Reshaping a nanobody against a bacterial endonuclease

Let us begin with a leucine. It sits on a strand of our target, a bacterial endonuclease, where side chains from a nanobody's framework and its CDR2 and CDR3 loops all meet it. Every structure and binding outcome here is computed rather than measured.

Here is the target: MSWFVYILECRNQSLYTGMTNDLEKRVNLHRNGKAAAYTRSFGVTGLVYSEACATKSKALKREAQIKK

Here is the starting nanobody: QVKLEESGGGLVQAGGSLRLSCAASERTFREYNLAWFRQAPGAEREFVAVILRNRGETYYADSVKGRFTISRDNAKVTVYLQMNNLKREDTAVYFCAVVKIYGGGSSVRSLRYWGQGTQVTVSS

The predicted pose of the binder on its target:
């Protein structure tokens, strides 16, 4: 099972990062306003980055690095 | 107070190159990620590229990957956007901005500080 870290562009010209084990499904949830309050509030205009991680722990670390 | 000054825009022929500059402060460089956005006539402002304050990682919109490079010069406290192989669809006002990357549990701070913008016009 692969894990992914991703960055979304939001309509308010901000960036949002997250992690998931099903990238396509999670991005669709964000686009439909069903994934997070932040992306529901501002809207998603696109996926600008993703990378695969071998484990959930590595994905969590990468997400934290990107947010820092 | 965040201060951003863009420069380097102009008229360039398709296939040409142009380098944009964004002057900032040492505090801005230390505290924020820096990005370029652009706004074409009649369109919404869109993301172009970002360089992270930690580790200096860079990310690009798909439309500019392989053609544009964001970089920073810490000594000059300046972020650059090198634009190669320019196309007519790259015509826009380009804005330097500070960007925070949000995630689960993040509080939103209004970091929508933009420079005045610099016009890039690509002619055929």
């Amino acid at each position: 099972m692969s894990w992914f870290v991703y960055i979304l562009e939001c309509r308010n010209q901000s960036l949002y990062t997250g992690m998931t084990n099903d990238l396509e499904k999670r991005v669709n949830l964000h686009r439909n306003g069903k994934a997070a309050a932040y992306t529901r509030s501002f809207g998603v205009t696109g996926l600008v980055y993703s990378e695969a991680c071998a484990t959930k722990s590595k994905a969590l670390k990468r997400e934290a690095q990107i947010k820092k | 107070q965040v201060k951003l000054e863009e420069s380097g825009g102009g008229l360039v022929q398709a296939g040409g190159s142009l380098r944009l500059s964004c002057a900032a402060s040492e505090r801005t460089f230390r505290e924020y990620n820096l990005a370029w956005f652009r706004q074409a006539p009649g369109a919404e402002r869109e993301f172009v590229a970002v360089i992270l304050r930690n580790r200096g990682e860079t990310y690009y919109a798909d439309s500019v990957k392989g053609r544009f490079t964001i970089s920073r010069d810490n000594a000059k406290v300046t972020v650059y956007l090198q634009m190669n192989n320019l196309k007519r669809e790259d015509t826009a006002v380009y804005f330097c901005a500070v960007v925070k990357i949000y995630g689960g549990g993040s509080s939103v701070r209004s970091l929508r500080y933009w420079g005045q913008g610099t016009q890039v016009t690509v002619s055929s």

Numbering runs sequentially along each chain, without an antibody scheme. That target leucine is Leu15, and the binder's Phe47, Val50 and Ile101 rest against it. Nearby, the CDR3 backbone hydrogen-bonds to the same strand, while the binder's Glu57 forms a salt bridge with Arg62 on a target helix. We mutate only the binder, comparing each mutant with the best design so far, the incumbent.

We start in CDR3 with valine 99 to alanine, lysine 100 to isoleucine and tyrosine 102 to histidine. Val99 has no lasting contact, Lys100 grazes target Leu15, and Tyr102 lies against target Ser14 and Tyr38, bonding backbone to backbone with Leu15 and Thr17. In terms of predicted binding, this is a step backward. No reliable pose emerges, so the cause stays open.

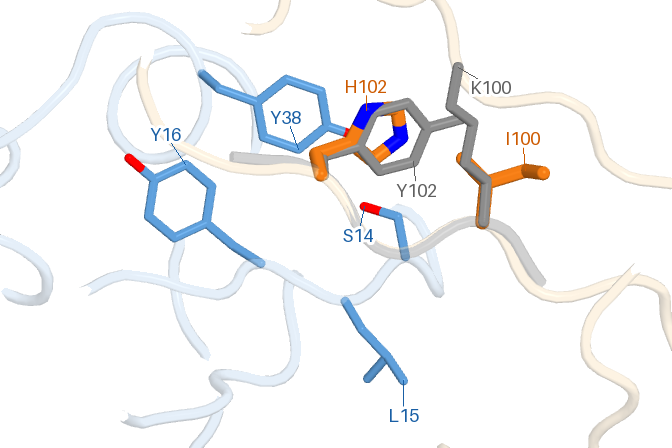
Tyrosine 102 to histidine and lysine 100 to isoleucine, with old side chains gray, new ones orange, and target Ser14, Leu15, Tyr16 and Tyr38 blue. Each close-up shows one of several predicted models, with close polar atoms joined by dashes; the description keeps to bonds found in a majority of the models.

Next come leucine 52 to phenylalanine in CDR2 and arginine 112 to glutamine in CDR3. The originals only brush target Ile66 and Asn12, respectively. Introduced into this binder, the pair is a predicted setback. The mutant cannot be placed confidently, and such light contacts do not explain the loss.

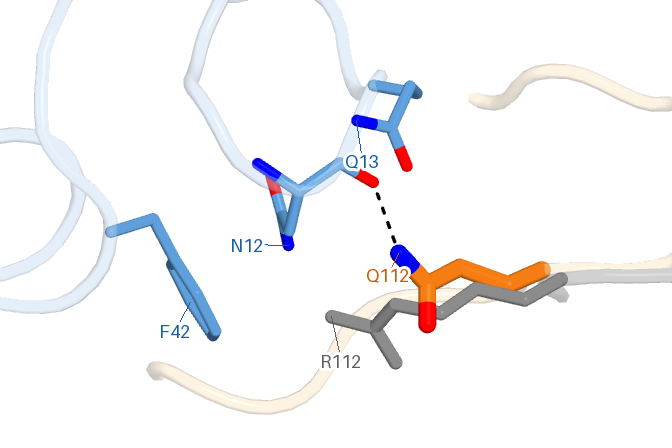
Arginine 112 to glutamine, near target Asn12, Gln13 and Phe42.

Now take serine 106 to glycine, valine 108 to isoleucine and arginine 112 to tyrosine, all in CDR3. Ser106 has no steady partner, Val108 skims target Tyr38 and Phe42, and Arg112 skims Asn12. With these mutations, the modelled complex seems far more loosely bound. Its geometry is uncertain; added flexibility or lost charge might contribute.

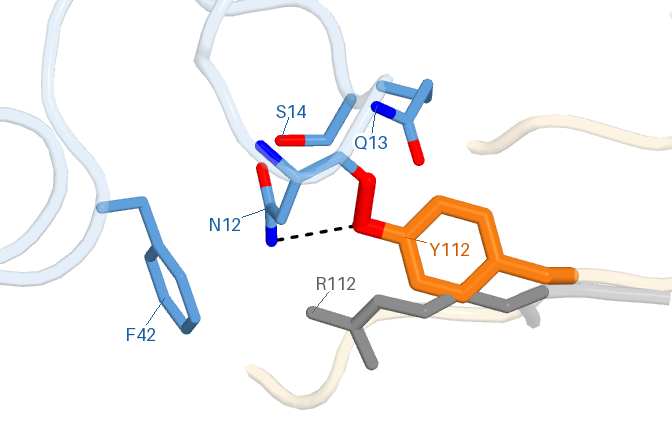
Arginine 112 to tyrosine, beside target Asn12, Gln13, Ser14 and Phe42.

Consider asparagine 54 to serine with tyrosine 102 to leucine. Asn54, in CDR2, just reaches target Lys68, while Tyr102 lines the target strand. For binding, the prediction falls behind the incumbent. We get no dependable pose, though leucine may fit less well against target Tyr38.

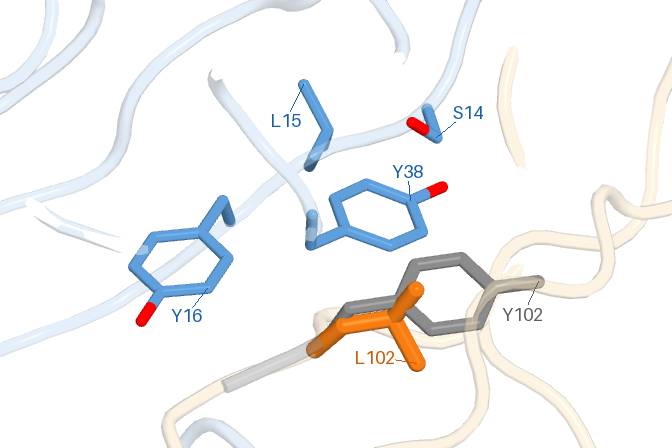
Tyrosine 102 to leucine, with target Ser14, Leu15 and Tyr38.

Another mutant changes isoleucine 101 to serine, glycine 103 to histidine and glycine 104 to tyrosine. Ile101 nestles among target Leu15, Tyr16, Thr17 and Ile66; Gly103 grazes Tyr16, Thr17 and Lys67; Gly104 makes a backbone hydrogen bond to Tyr16. In this binder, the combination is a large predicted setback. The new contacts are unresolved, but small, polar serine plausibly leaves a greasy patch uncovered.

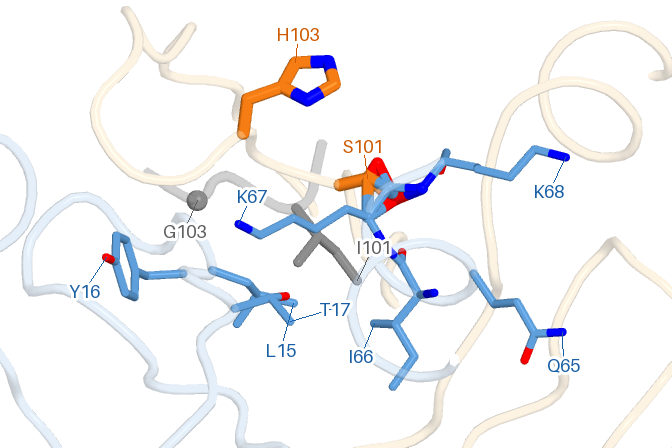
Isoleucine 101 to serine and glycine 103 to histidine, near target Leu15, Tyr16, Ile66 and Lys67.

Over in CDR2, we try asparagine 54 to threonine and tyrosine 59 to arginine. Asn54 brushes target Lys68; Tyr59 leans on target Ile7 and Tyr49 and hydrogen-bonds to Arg62. With both changes, the computed complex looks much looser. No clear pose results, although a positive charge near target Arg62 could be repelled.

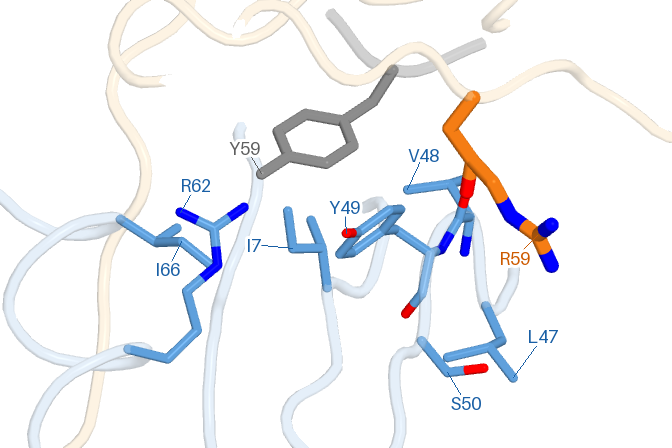
Tyrosine 59 to arginine, among target Ile7, Tyr49 and Arg62.

What about asparagine 54 to tryptophan, tyrosine 102 to tryptophan and valine 108 to isoleucine? Tyr102 rests on target Ser14 and Tyr38, while Asn54 lightly meets Lys68, and Val108 Tyr38 and Phe42. Predicted binding takes a step back. Without a settled pose, crowding by the larger side chains is only a guess.

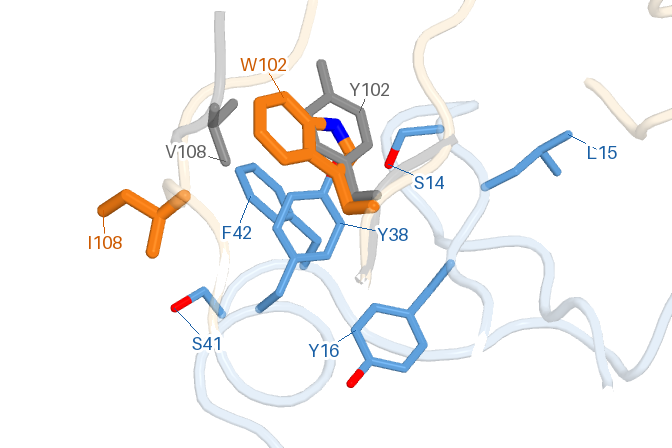
Tyrosine 102 to tryptophan and valine 108 to isoleucine, near target Ser14, Tyr38 and Phe42.

We turn to glycine 104 to isoleucine and serine 110 to leucine, in CDR3. Gly104 has its backbone bond to target Tyr16, and Ser110 touches nothing consistently. Introduced together, they improve predicted binding, and this mutant becomes the incumbent. Ile104 now makes a backbone hydrogen bond to target Lys67, and Leu110 settles against target Tyr38 and Phe42. Covering those aromatic rings with a hydrophobic side chain may help, but neither mutation is tested alone.

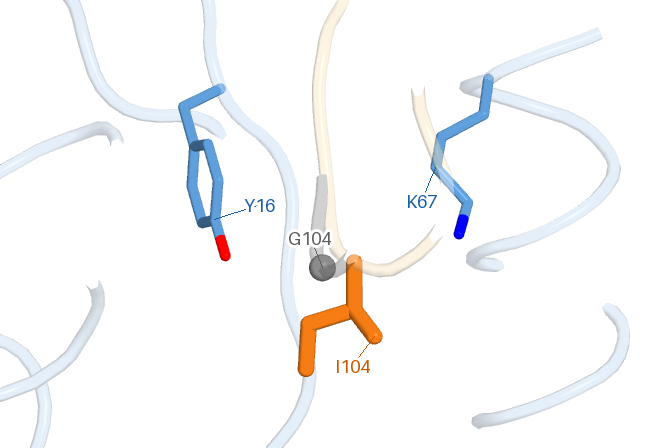
Glycine 104 to isoleucine, beside target Tyr16 and Lys67.

Onto that background go isoleucine 101 to aspartate and arginine 112 to glutamine. Ile101 spans target Leu15 and Ile66; Arg112 grazes Asn12 and Gln13. With this pair, the modelled complex seems far more weakly held. Its arrangement is unclear, but burying a carboxylate among hydrophobic residues is probably costly.

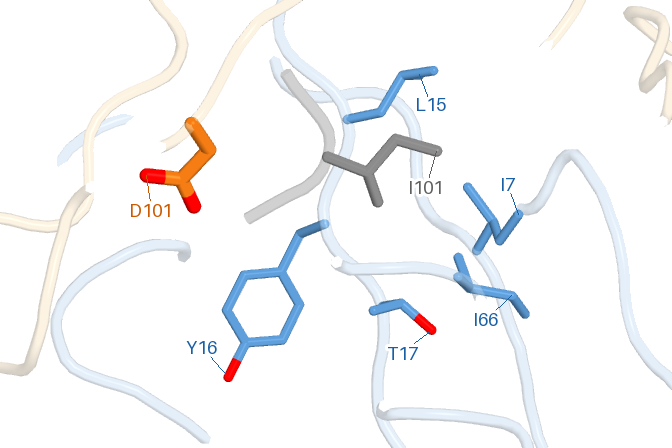
Isoleucine 101 to aspartate, overlaid on the incumbent's pose, with target Ile7, Leu15 and Ile66.

Now we combine asparagine 54 to alanine, tyrosine 102 to proline and valine 108 to leucine. Asn54 skims target Lys68, Tyr102 holds the target strand and Tyr38, and Val108 has no stable contact here. In binding terms, the prediction is a step down. Ala54 finds no steady partner, Pro102 keeps target Thr17 and Tyr38 but gives up Ser14 and Leu15, and Leu108 meets Tyr38. Elsewhere, the binder's Ile104 and Arg112 gain hydrogen bonds to target Tyr16 and Gln13, while its Glu44 loses a salt bridge to target Arg11 and its Leu110 leaves Phe42. Perhaps Leu108 disturbs Leu110's seat on the aromatic rings.

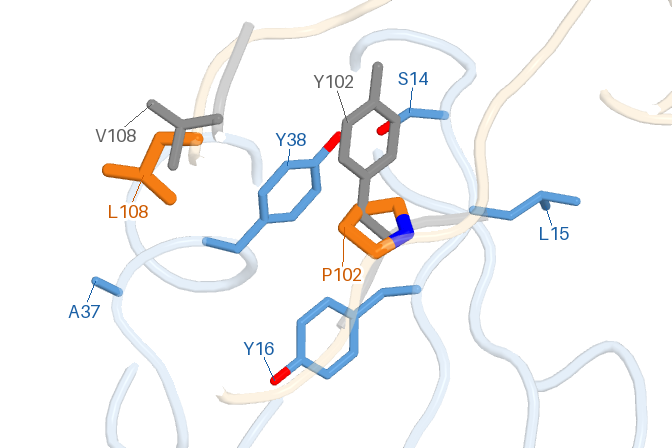
Tyrosine 102 to proline and valine 108 to leucine, near target Ser14, Leu15 and Tyr38.

Next are valine 50 to isoleucine, tyrosine 59 to leucine and tyrosine 102 to serine. On the target, Val50 touches Leu15, Tyr59 engages Ile7, Tyr49 and Arg62, and Tyr102 covers Ser14 and Tyr38. Put into the incumbent, they are a major predicted setback. No trustworthy pose appears; reshaping these packing surfaces together may spoil the fit.

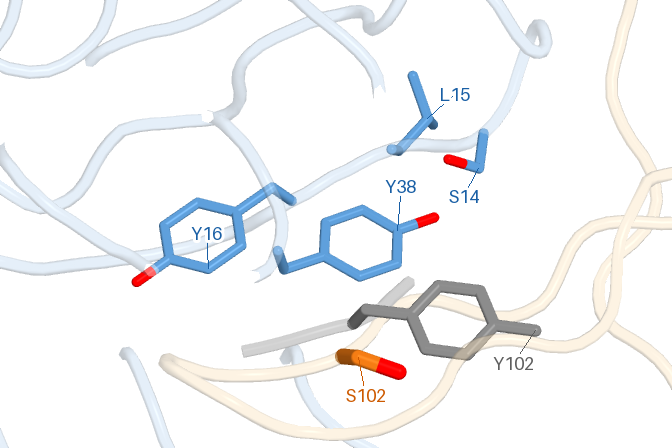
Tyrosine 102 to serine, with target Ser14, Tyr16 and Tyr38.

Take isoleucine 101 to glutamine and glycine 103 to serine. Ile101 occupies the patch around target Leu15, and Gly103 brushes Tyr16, Thr17 and Lys67. With these, the computed complex appears much less tightly bound. We cannot place it, but a polar amide seems poorly matched to that patch.

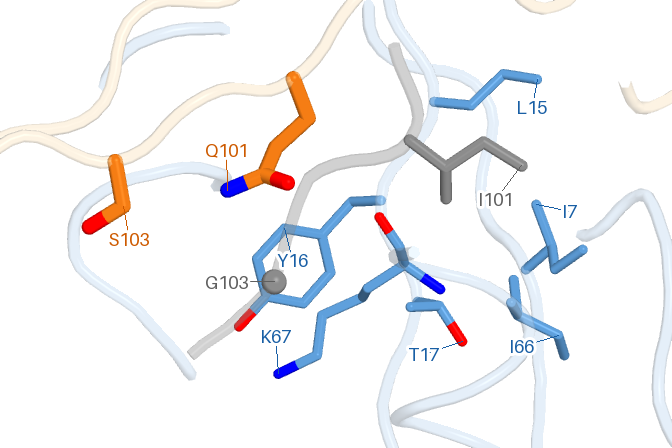
Isoleucine 101 to glutamine and glycine 103 to serine, overlaid on the incumbent's pose near target Leu15, Ile66 and Lys67.

Then come glutamate 57 to valine, tyrosine 59 to phenylalanine and leucine 110 to arginine. Glu57 and Tyr59 both bond to target Arg62, and Leu110 covers Tyr38 and Phe42. Expected binding falls far behind the incumbent. Val57 scarcely reaches target Arg62, and Phe59 contacts Ile7, Tyr49 and Ile66 without the hydrogen bond. Arg110 has no steady partner, binder Val108 picks up target Tyr38, and binder Glu44 loses its salt bridge. Releasing Arg62 while losing leucine's packing is a likely explanation.

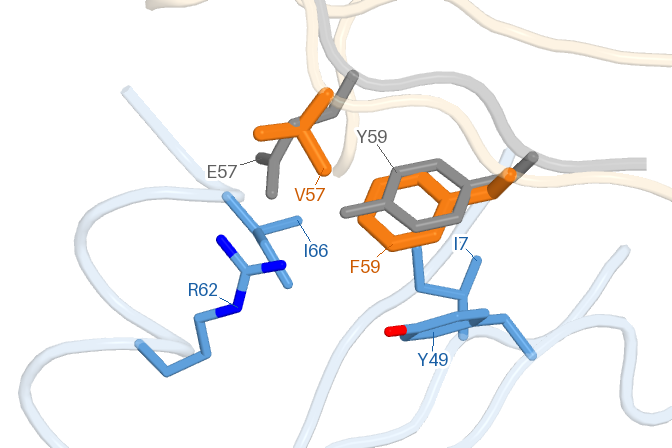
Tyrosine 59 to phenylalanine and glutamate 57 to valine, with target Ile7, Tyr49, Arg62 and Ile66.

Now consider asparagine 54 to alanine, tyrosine 59 to isoleucine and tyrosine 102 to proline. Asn54 grazes target Lys68, Tyr59 meets Ile7, Tyr49 and Arg62, and Tyr102 lines the target strand. Introduced into this binder, the set is a predicted improvement, and we carry it forward. Ala54 rests on target Gln65, Ile59 on Val48 and Tyr49, and Pro102 on Tyr38, keeping the backbone bond to Thr17. The binder's Arg55 now leans on target Arg62, and its Glu57 on target Tyr49, close to the like-charged Glu51. The framework loses Glu44's salt bridge, Arg45's contact with target Gln13 and Phe47's bond to target Glu9.

Notice that the same alanine and proline lost when accompanied by Leu108. The difference lies in adding Ile59, keeping Val108, or both; branched, hydrophobic isoleucine may seat CDR2 better.

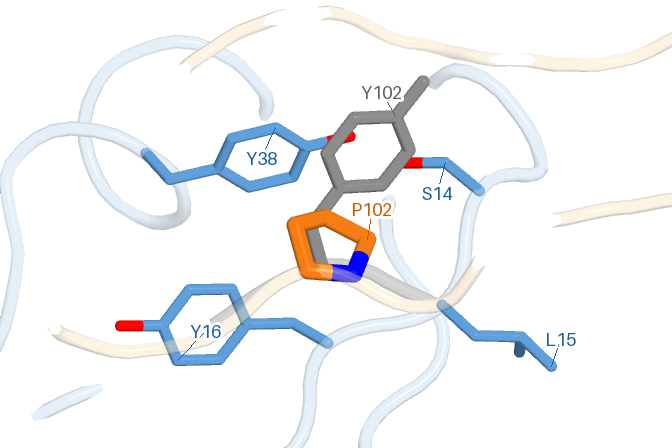
Tyrosine 102 to proline, beside target Ser14, Leu15, Tyr16 and Tyr38.

From here we try glutamate 57 to valine, isoleucine 101 to methionine and arginine 112 to leucine. Glu57 pairs with target Arg62, Ile101 covers Leu15, and Arg112 now hydrogen-bonds to the target backbone at Asn12 and Gln13. With these mutations, the modelled complex seems far looser. Its pose is doubtful, but valine and leucine side chains cannot supply those polar bonds.

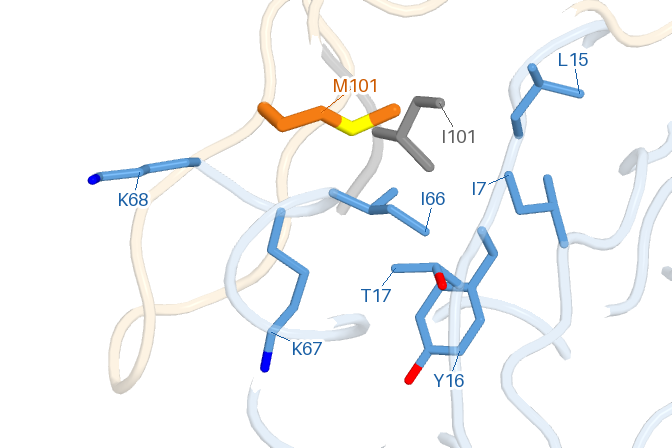
Isoleucine 101 to methionine, overlaid on the incumbent's pose among target Leu15, Tyr16 and Ile66.

Another pairing is arginine 53 to asparagine with isoleucine 101 to leucine. Arg53, in CDR2, bonds to the target backbone at Gln65 and Lys68, and Ile101 sits against Leu15 and Ile66. For predicted binding, this is a long step backward. Lacking a firm pose, we can only suspect asparagine's shorter reach or leucine's different branching.

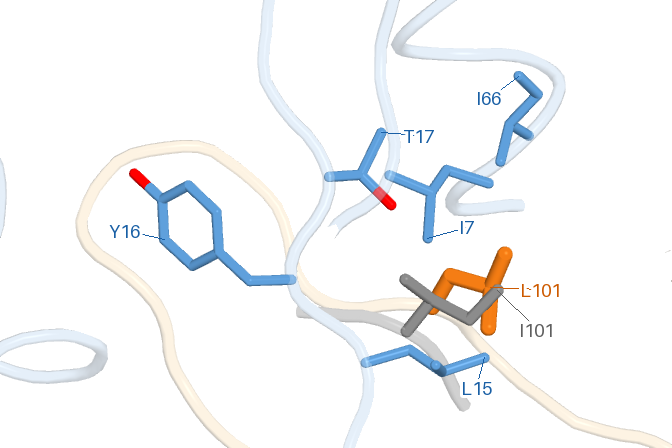
Isoleucine 101 to leucine, with target Ile7, Leu15 and Ile66.

We move to glutamate 57 to lysine, isoleucine 101 to alanine and leucine 110 to tyrosine. Their target partners include Arg62, Leu15 and now Ser14, respectively. Placed in this binder, they are a severe predicted setback. The contacts are uncertain, though lysine could repel Arg62 and alanine could leave a cavity.

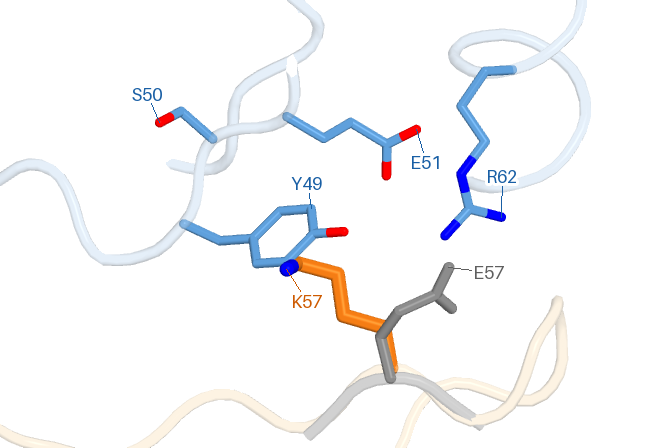
Glutamate 57 to lysine, overlaid on the incumbent's pose near target Tyr49, Glu51 and Arg62.

Here are isoleucine 101 to leucine and leucine 110 to asparagine. Ile101 lies between the target strand and Ile66, and Leu110 touches target Ser14. With both, the computed complex seems much more loosely bound. No convincing pose forms. Leucine at 101 has now lost in different company, suggesting that shape matters alongside hydrophobicity.

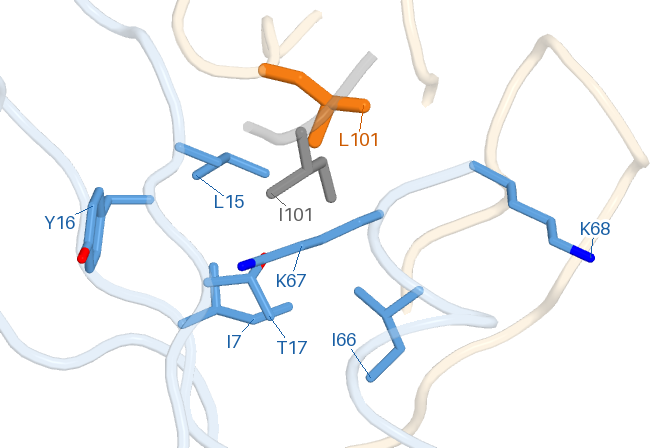
Isoleucine 101 to leucine, near target Leu15, Thr17, Ile66 and Lys67.

Now take valine 50 to aspartate, glutamate 57 to leucine and proline 102 to serine. Val50 skims target Leu15, Glu57 engages Tyr49 and Arg62, and Pro102 meets Thr17 and Tyr38. Predicted binding drops far below the incumbent's. The structure is unresolved; a charge beside Leu15, a missing salt bridge or a floppier loop could each contribute.

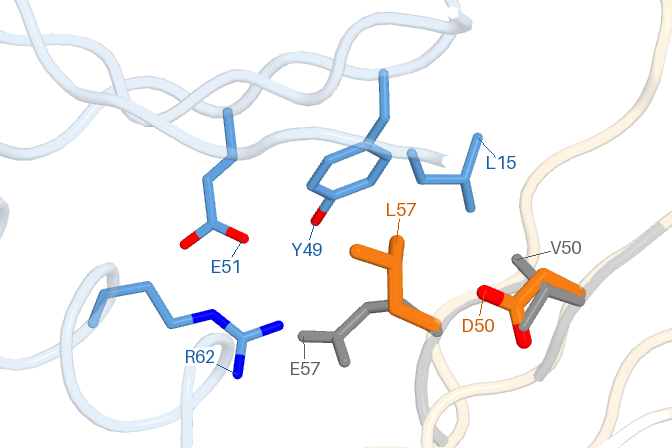
Glutamate 57 to leucine and valine 50 to aspartate, overlaid on the incumbent's pose with target Leu15, Tyr49 and Arg62.

Our best design therefore carries Ala54, Ile59, Pro102, Ile104 and Leu110. It is predicted to bind far better than the start, with moderate confidence in its interface.

Here is its sequence: QVKLEESGGGLVQAGGSLRLSCAASERTFREYNLAWFRQAPGAEREFVAVILRARGETIYADSVKGRFTISRDNAKVTVYLQMNNLKREDTAVYFCAVVKIPGIGSSVRLLRYWGQGTQVTVSS

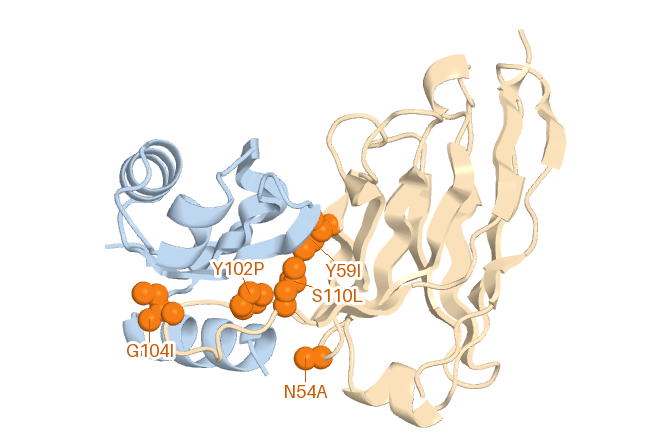
The whole final complex, target pale blue and binder pale orange, with side chains changed from the start as orange spheres.

So what does this target want? Above all, the predictions favor isoleucine at binder position 101, against target Leu15, Tyr16, Thr17 and Ile66, and glutamate at 57, opposite target Arg62. Every mutant replacing either fares far worse, although always with other mutations present.

Around that core, they favor a CDR3 backbone bonded to the target strand and, as a group, nonpolar binder residues: alanine at 54 by target Gln65, isoleucine at 59 on Val48 and Tyr49, proline at 102 on Tyr38, isoleucine at 104, and leucine at 110 by Ser14. They also support keeping the binder's Arg53 and Arg112, which reach the target backbone. They argue against charge beside target Leu15, positive residues at binder positions 57 or 59, and assuming that leucine can stand in for isoleucine.